# Recognition of a Microviridae Nonstructural Protein by an Antibody Fv

## The starting design and how it sat

The target was a nonstructural protein from Microviridae sp., a member of a family of small single-stranded DNA viruses; the chain shown may be one domain of it. The binder was an antibody Fv, one heavy and one light variable domain. All structures and binding effects described here were computed, not measured in a laboratory.

Target sequence: MKYVYSVFDKKAGVYCTPFVSHSDATATRDFRQAVNDPSTQVCKYASDFELFCLGAWDEDVGSLQPTASPVFVVNGMSLQEAS

Starting design: VH: EVQLVESGGGLVQPGGSLRLSCAASGYTFDDKFMHWVRQAPGKGLEWVGMIMPFDQYTRFNPNFKDRFTISADTSKNTAYLQMNSLRAEDTAVYYCATLVDYAFTLGYWGQGTLVTVSS VL: DIQMTQSPSSLSASVGDRVTITCKSSQSISYNNGKNTYLAWYQQKPGKAPKLLIYWGDKLQSGVPSRFSGSGSGTDFTLTISSLQPEDFATYYCQQLLKAPFTFGQGTKVEIK

In silico complex, binder last:
């Protein structure tokens, strides 16, 4: 079982292109890396970006199982260490 | 069936150190933030910090600066709060708590362990 | 840091009363018309750990009686107990979950009249 994530851009009002990750922990680590990378917009505007889980990807049956609505995982400002 | 059990509390002199433990069971310890929250006698709740056990990522309440550190041992499903340079105002019950799935809220709490900092 | 201010600090009420507790944040913790409300409510009885009642501002935690409800948006939030029961005499805390440090309100003690 894997999971589908997206970063919500609060300024633009849209969810970025979704990606698959093994867990909230691995998705959070990837998001944290972007939030602390000076070359990204996510780092520059960390308070504008939030990580959401959109659902599960069941590899065994090829089923995408969306949540009823995006489920909040963590916001960018919570993960930024030196802004 | 989620269980969190704190231990390691006790009496300690000002300037001393103490390490608290939070043994976790009933869920995937590695994948959920573990939080530490404290409560001084007769006072409210104060967030101390959190750790992601998977990669040891931590965040702290600035009030605790360099005096406290948080760690986790994923082989033992245990989180730790190391407290140094203890002061009388650090006297409190210390709780560990973890998230309800998909909510990023503290749905599961341990019973707490009392730390008393006194001469 | 986001400061959380609860009111009242204490109240006395009778069984069956409707009780309202408010929590105010120093900055907005609610976005998208309340869809993103970073607020939880907890109940704590003496000698016990806090118990989660409400998450995301208005979602009832599993196993919590339906007489508890949460509402509000922006900076102003409310916990309501529609008909107070003997087991509801406790201290209640709000917590913001938008950004670290994830601060709590000072608490509201609900006492029997």
């Amino acid at each position: 079982m894997k999971y589908v994530y997206s970063v919500f851009d609060k300024k633009a009002g849209v969810y970025c292109t979704p990606f698959v990750s093994h867990s909230d922990a691995t998705a959070t680590r990837d998001f944290r890396q972007a939030v602390n990378d000076p070359s990204t917009q996510v780092c520059k505007y960390a308070s504008d970006f939030e990580l959401f889980c959109l659902g599960a990807w069941d590899e065994d049956v090829g089923s995408l199982q969306p949540t009823a609505s995006p489920v909040f995982v963590v916001n960018g400002m919570s993960l930024q260490e030196a802004s | 069936e989620v269980q969190l059990v704190e231990s390691g509390g006790g009496l300690v002199q000002p300037g001393g150190s103490l390490r608290l433990s939070c043994a976790a069971s009933g869920y995937t310890f590695d994948d959920k933030f573990m939080h530490w929250v404290r409560q001084a006698p007769g006072k409210g709740l104060e967030w101390v910090g959190m750790i992601m056990p998977f990669d040891q990522y931590t965040r702290f309440n600035p009030n605790f600066k360099d005096r406290f550190t948080i760690s986790a041992d994923t082989s033992k499903n245990t989180a730790y709060l190391q407290m140094n340079s203890l002061r009388a105002e650090d006297t409190a019950v210390y709780y560990c708590a973890t998230l309800v799935d998909y909510a990023f809220t503290l749905g599961y709490w341990g019973q707490g362990t009392l730390v008393t900092v006194s001469s | 840091d986001i400061q959380m201010t609860q009111s009242p600090s204490s109240l006395s009420a009778s069984v069956g009363d409707r009780v309202t507790i408010t929590c105010k944040s120093s900055q907005s913790i609610s976005y998208n018309n309340g869809k993103n409300t970073y607020l939880a409510w907890y109940q704590q009885k003496p000698g016990k750990a806090p118990k989660l009642l409400i998450y995301w501002g208005d979602k009832l935690q599993s196993g919590v009686p339906s007489r508890f409800s949460g509402s509000g948006s922006g900076t102003d939030f409310t916990l309501t107990i529609s008909s107070l029961q003997p087991e509801d005499f406790a201290t209640y805390y709000c917590q913001q979950l938008l950004k670290a440090p994830f601060t709590f309100g000072q608490g509201t003690k609900v006492e029997i009249k």

Numbering ran sequentially along each chain as shown, not by an antibody scheme.

In the starting model, the heavy chain mostly covered the target's helical residues. In CDR-H1, Asp31 packed against target Ala25 and Phe33 against Thr28. In CDR-H2, Met52 and Phe54 shared Ala25, with Phe54 also reaching Thr26 and Arg29. Asp55 formed a salt bridge with Arg32, Tyr57 packed on Arg32 and Leu79, and Arg59 bonded to the backbone of Ser78. Heavy Phe104, in CDR-H3, met target Phe72 on a neighboring strand.

The light chain covered the strands and the residues beyond them. Tyr31 lay on target Lys10, Tyr38 hydrogen-bonded to Glu50, and Tyr38 and Trp56 both packed on Phe72. In CDR-L3, the backbone of Leu98 bonded to Asn75 and Ser78, Lys99 packed on Met77, and Phe102 on Ser78.

Each step below was compared with the template, the best design up to that point.

## Step 1: heavy D55Q

This substitution, in CDR-H2, replaced the aspartate that formed a salt bridge with target Arg32. Glutamine is polar but uncharged. The change was disfavored by the calculation, and the template stayed as it was. The model gave no dependable placement for Gln55, so its new contacts could not be described. The likely reason was the loss of a negative charge opposite the positive Arg32.

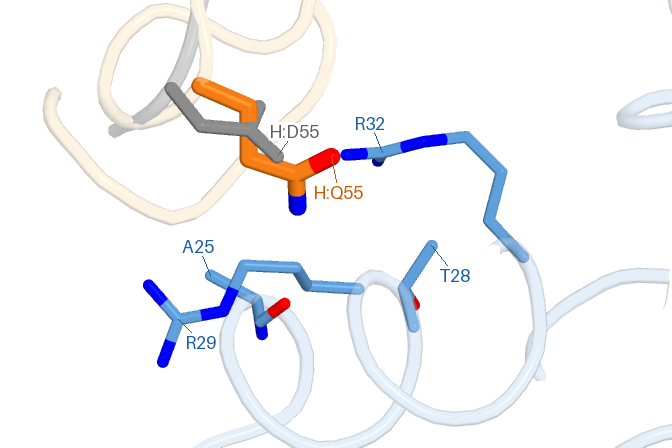
Heavy D55Q laid onto the earlier design's pose, with the old side chain in gray, the new one in orange, and target Ala25, Thr28, Arg29 and Arg32 in blue. Dashes in these pictures mark polar contacts in a single prediction; a bond that most other predictions lack is treated as absent in the text.

## Step 2: heavy F104N

Heavy Phe104, in CDR-H3, packed its aromatic ring on target Phe72. The substitution put a smaller, polar asparagine there. It was favored by the calculation and became the template. Asn104 still packed on Phe72, although the light Leu98 backbone lost its hydrogen bond to Ser78. Asparagine's polarity may have suited a site with target Asn75 nearby, but the contacts alone did not explain the gain.

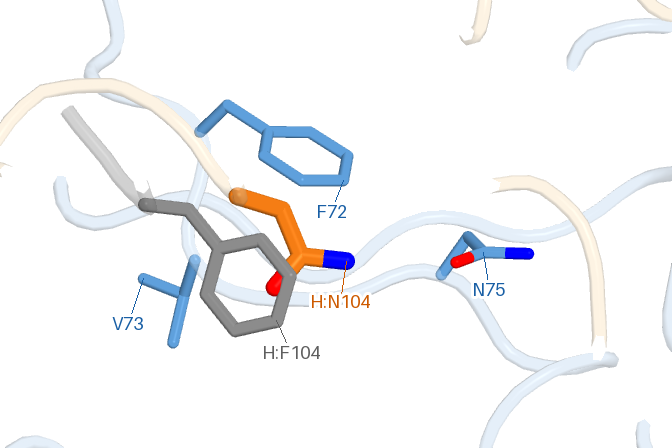
Heavy F104N beside target Phe72, Val73 and Asn75.

## Step 3: light N36E

In the template, light Asn36 in CDR-L1 hydrogen-bonded to target Glu50. The substitution exchanged this neutral side chain for an acidic one. The calculation disfavored it, so Asn36 was kept. Glu36 had no reliable modelled position. A plausible reason was repulsion, since the new negative charge would have faced another on Glu50.

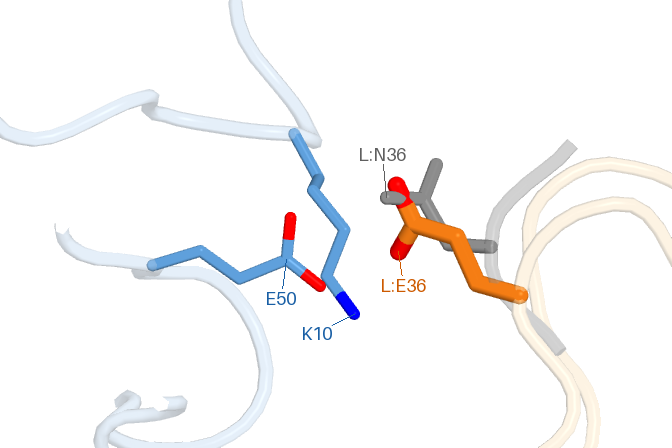
Light N36E near target Lys10 and Glu50.

## Step 4: heavy Y57W/L99T

Two heavy-chain substitutions were made together. Tyr57, in CDR-H2, packed on target Arg32 and hydrogen-bonded to Glu81 and to the backbone of Leu79. Leu99, in CDR-H3, had no steady target contact. The pair was favored by the calculation, and both changes entered the template. Trp57 packed on Arg32, Leu79 and Glu81 and kept a hydrogen bond to Glu81, while Thr99 remained without a steady contact. The bond to the Leu79 backbone disappeared, as did packing of heavy Phe33 on Leu79. Tryptophan's larger aromatic surface may have outweighed these losses, though the pair was never separated.

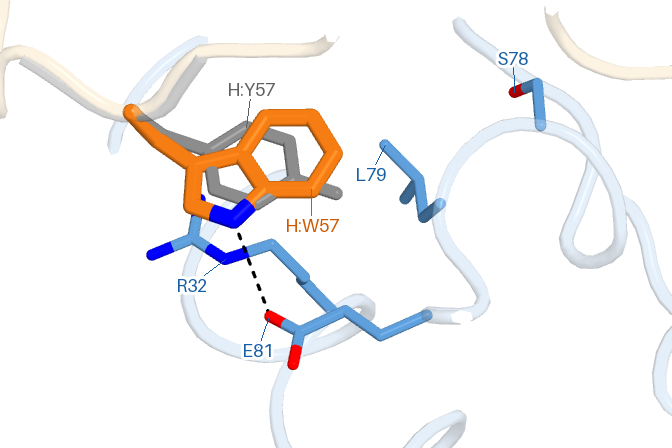
Heavy Y57W with target Arg32, Ser78, Leu79 and Glu81.

## Step 5: heavy F54L with light Y31D/Y38F

This step changed three contact residues. Heavy Phe54 packed on target Ala25, Thr26 and Arg29. Light Tyr31 packed on Lys10, and light Tyr38 hydrogen-bonded to Glu50 while packing on Phe72 and Asn75. The combination was strongly disfavored by the calculation, and none of it was kept. No trustworthy arrangement emerged for any of the three new residues. One likely contributor was Phe38, which lacks the hydroxyl group that tyrosine could offer to Glu50, but the blame could not be divided.

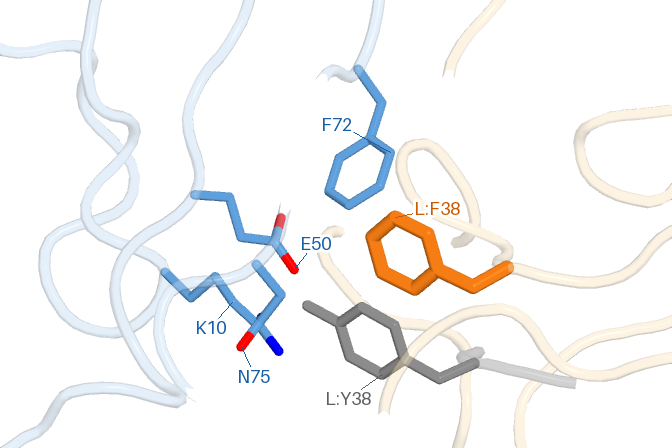
Light Y38F around target Lys10, Glu50, Phe72 and Asn75.

## Step 6: heavy N104A with light Y31W

Heavy Asn104 now made only slight contact with target Phe72, Val73, Val74, Asn75 and Ser78. Light Tyr31 still packed on Lys10. The substitutions brought in a small nonpolar alanine and a bulkier aromatic tryptophan. Together they were disfavored by a wide margin in the calculation, leaving the template unchanged. Neither new side chain was placed with confidence. Alanine's lack of a polar side-chain group may have mattered, but the separate effects remained unknown.

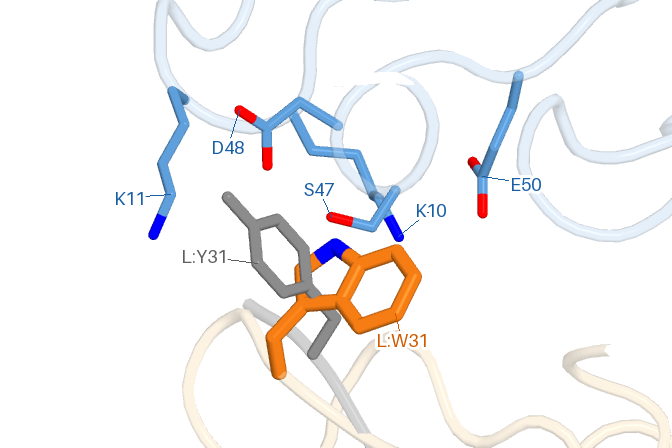
Light Y31W laid onto the earlier design's pose, near target Lys10, Lys11, Ser47, Asp48 and Glu50.

## Step 7: heavy M52L

Heavy Met52, in CDR-H2, packed on target Ala25. Leucine offered another nonpolar side chain of broadly similar size. The calculation was essentially indifferent to the substitution, and the template kept Met52. Leu52 packed on Thr28 instead of Ala25. The similar outcome was consistent with one nonpolar contact having replaced another.

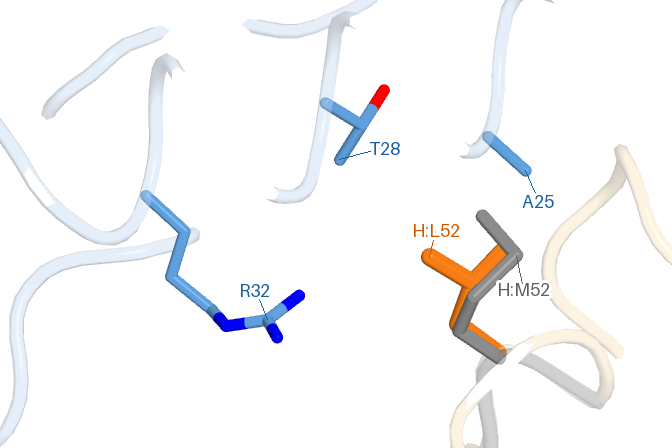
Heavy M52L near target Ala25, Thr28 and Arg32.

## Step 8: heavy M52I

The same methionine, still packed on target Ala25, was next replaced by isoleucine, which is also nonpolar but branches closer to the backbone. The substitution was disfavored by the calculation, and Met52 remained. Ile52 kept the contact with Ala25, and heavy Asp31 gained packing on Ser23, but the light Leu98 backbone lost its hydrogen bond to Asn75. Isoleucine's different shape may have fitted less well; its direct contact did not account for the result.

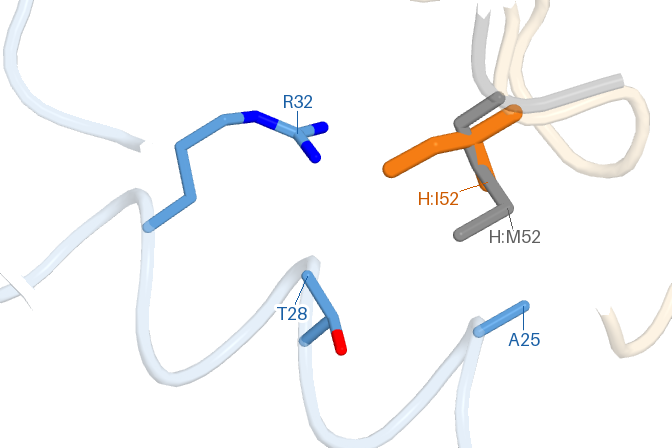
Heavy M52I near target Ala25, Thr28 and Arg32.

## Step 9: heavy M52L/V100N with light N32S

Leucine returned at heavy position 52, where Met52 packed on target Ala25, this time with two companions. Heavy Val100 and light Asn32 had no steady target contacts. The combination was favored by the calculation, and all three substitutions were carried forward. Leu52 again packed on Thr28, while Asn100 and Ser32 still lacked steady contacts. Heavy Asp31 gained packing on target Asp24, as heavy Lys32 lost its salt bridge to that residue. Since M52L alone had made little difference to the same template, the gain seemed to depend on one or both companions, by a route the contacts did not reveal.

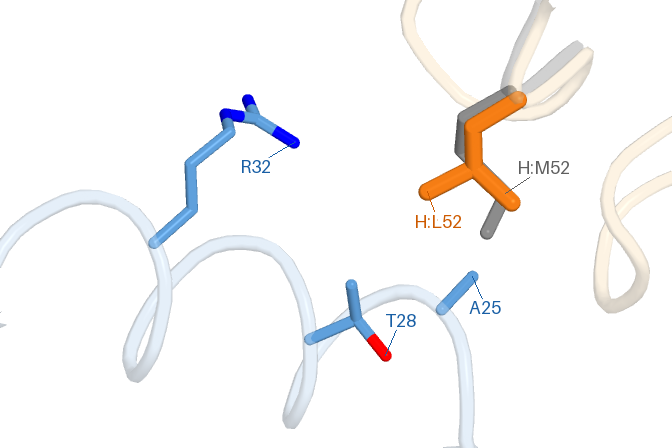
Heavy M52L, here as part of the triple substitution, near target Ala25, Thr28 and Arg32.

## Step 10: heavy A103S with light N33S

These substitutions lay at the margins of the interface. Heavy Ala103 had a glancing contact with target Phe72, and light Asn33 had one with Phe8. The pair was favored by the calculation and joined the template. Ser103 remained at the edge of Phe72, while Ser33 shifted its weak contact to Lys10. Such small differences gave no clear reason for the improvement.

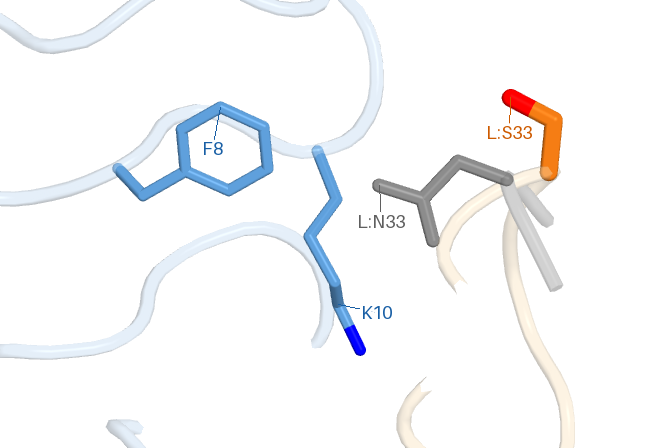
Light N33S near target Phe8 and Lys10.

## Step 11: heavy T105S with light Q61E/L97V

Heavy Thr105 and light Gln61 had no steady target contact, and light Leu97 only grazed Asn75. All three substitutions were conservative in size. They were favored by the calculation as a set and were carried forward. The direct contacts at these positions were essentially unchanged. Elsewhere, heavy Arg59 lost its hydrogen bond to the backbone of Ser78, and light Tyr38 lost its packing on Phe72. The listed contacts therefore did not explain the gain.

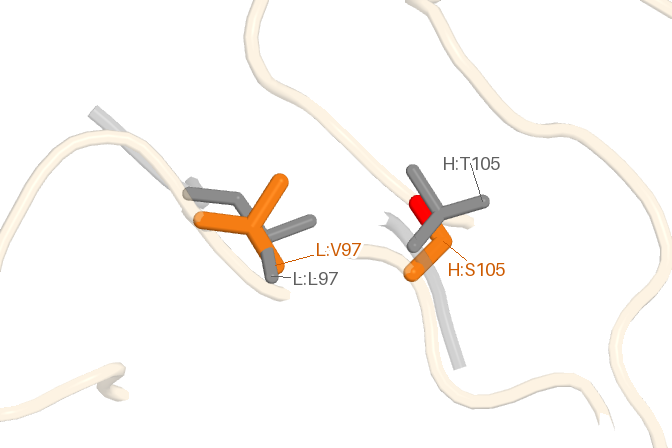
Light L97V and heavy T105S, with no target residue close enough to be drawn.

## Step 12: light Y31K/W56Y/L98H

Light Tyr31 now packed on target Lys10 and Lys11 and hydrogen-bonded to Asp48. Trp56 packed on Phe72. Leu98 packed on Met77, while its backbone bonded to Asn75 and Ser78. Replacing all three was strongly disfavored by the calculation, so the template was retained. Lys31 barely reached Lys10. Tyr56 still packed on Phe72, and His98 touched Ser47 and Met77 but kept only the backbone bond to Asn75. Heavy Arg59 regained its bond to the Ser78 backbone. A lysine facing two target lysines was a likely handicap, though its share could not be isolated.

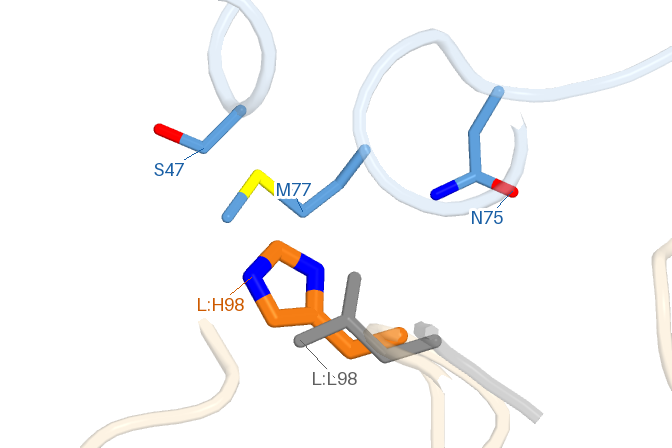
Light L98H near target Ser47, Asn75 and Met77.

## Step 13: heavy D30I/D55T/Y102D

Heavy Asp30 lightly touched target Ala25, and Tyr102 lightly touched Phe72. Asp55 still held its salt bridge to Arg32. This triple substitution was heavily disfavored by the calculation, and the original residues stayed. None of the replacements had a well-defined pose. Threonine, being uncharged, could not restore the ionic pairing with Arg32, a probable part of the cost. The other two changes may also have contributed.

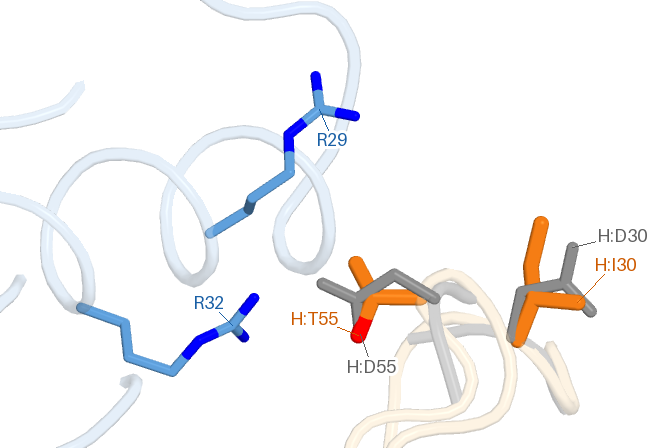
Heavy D55T and D30I laid onto the earlier design's pose, near target Arg29 and Arg32.

## Step 14: heavy F54Q/R59P with light F102H

Heavy Phe54 packed on target Ala25, Thr26 and Arg29. Heavy Arg59 made only marginal contact with Gln80 and Glu81, and light Phe102 packed on Ser78. The combination was disfavored by a large margin in the calculation and was not kept. The new residues could not be positioned with confidence. Replacing Phe54 with glutamine removed an aromatic, nonpolar surface, a possible cause that could not be separated from the other two changes.

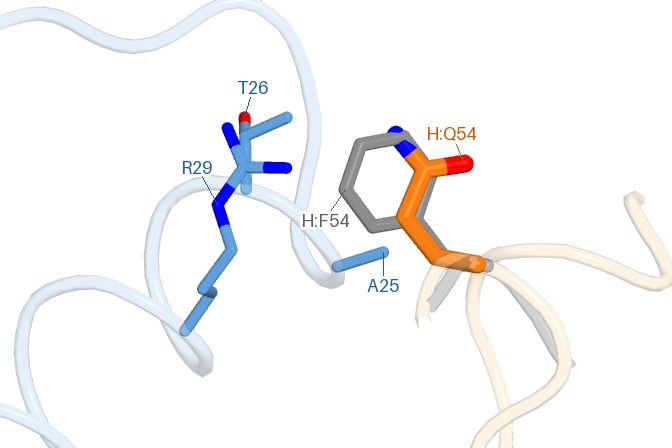
Heavy F54Q near target Ala25, Thr26 and Arg29.

## Step 15: heavy D31E with light K99I

Heavy Asp31 packed on target Asp24 and hydrogen-bonded to the backbone of Ala25. Light Lys99 packed on Met77. The substitutions lengthened an acidic side chain and replaced a charged one with a nonpolar one. The pair was strongly disfavored by the calculation, leaving both positions as they were. Ile99 kept its packing on Met77. Glu31 packed on Ala25 but lost the backbone bond, and its charge lay close to that of Asp24. That repulsion offered a likely explanation, though the pair was not tested separately.

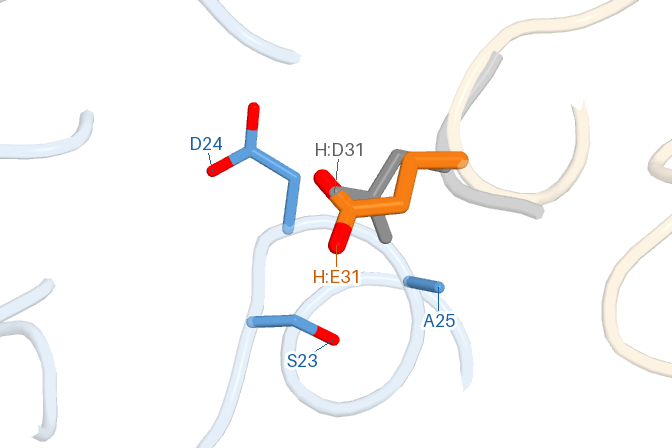
Heavy D31E near target Ser23, Asp24 and Ala25.

## Step 16: heavy N104S with light L98R

Heavy Asn104 now packed on target Phe72 and hydrogen-bonded to Asn75. Light Leu98 packed on Met77 and made backbone bonds to Asn75 and Ser78. The two substitutions together were disfavored by the calculation, and the template stood. Ser104 made only faint contact with Phe72 and Asn75. Arg98 retained both backbone bonds but lost the packing on Met77, while heavy Arg59 regained its bond to the Ser78 backbone. Serine's smaller side chain may have left Asn104's contacts unfilled, but the arginine could also have contributed.

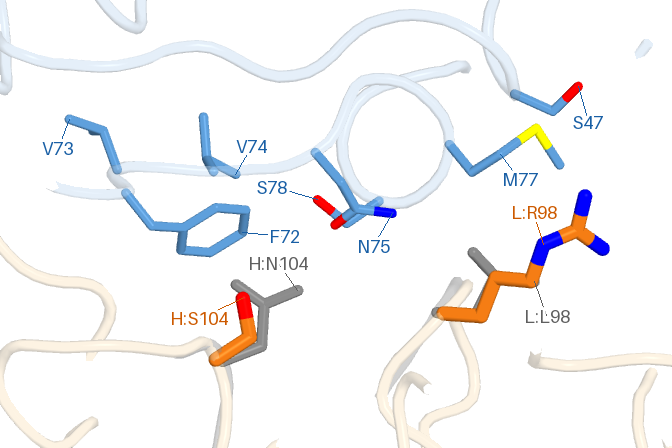
Light L98R and heavy N104S near target Ser47, Phe72, Val73, Val74, Asn75, Met77 and Ser78.

## The final design

The template after step 11 remained the best design overall, and the calculation favored it over the starting design by a large margin.

Final design: VH: EVQLVESGGGLVQPGGSLRLSCAASGYTFDDKFMHWVRQAPGKGLEWVGMILPFDQWTRFNPNFKDRFTISADTSKNTAYLQMNSLRAEDTAVYYCATTNDYSNSLGYWGQGTLVTVSS VL: DIQMTQSPSSLSASVGDRVTITCKSSQSISYSSGKNTYLAWYQQKPGKAPKLLIYWGDKLESGVPSRFSGSGSGTDFTLTISSLQPEDFATYYCQQVLKAPFTFGQGTKVEIK

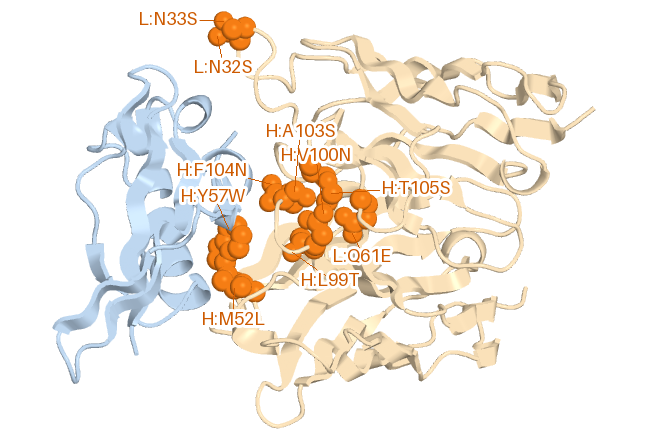
The whole final complex, with the target in pale blue, the binder in pale orange, and side chains that differ from the start shown as orange spheres.

## What this target wanted from a binder

The predictions favored an acidic residue at heavy position 55, opposite target Arg32. The neutral D55Q was disfavored alone, and D55T was part of a disfavored set. Near Asp24, they favored keeping the shorter Asp31 over glutamate, though D31E was tested only with a light-chain change.

The rest of CDR-H2 appeared to need nonpolar or aromatic surface. Phe54 covered Ala25, Thr26 and Arg29, and both sets that replaced it fared badly. At position 52, leucine matched methionine while isoleucine did worse. Tryptophan at position 57, spanning Arg32, Leu79 and Glu81, was favored over tyrosine when paired with L99T.

In CDR-H3, asparagine at position 104 was favored directly over phenylalanine. Alanine and serine appeared only in disfavored pairs, so the case against them was weaker. Asparagine's value probably lay in combining contact with Phe72 and a polar group near Asn75.

On the light chain, the predictions advised against an acid at position 36, close to Glu50. They also favored retaining Tyr31 beside Lys10, Lys11 and Asp48, and Tyr38 beside Glu50, although their replacements were tested only in combinations. Leu98 packed on Met77 while its backbone bonded to the target, and both sets that changed it were disfavored. Trp56, Lys99 and Phe102 also sat at the interface, but no substitution there was isolated.

Finally, several gains came with changes that had little or no direct target contact. Their causes remained unresolved, and they were best treated as combinations rather than as rules for single positions.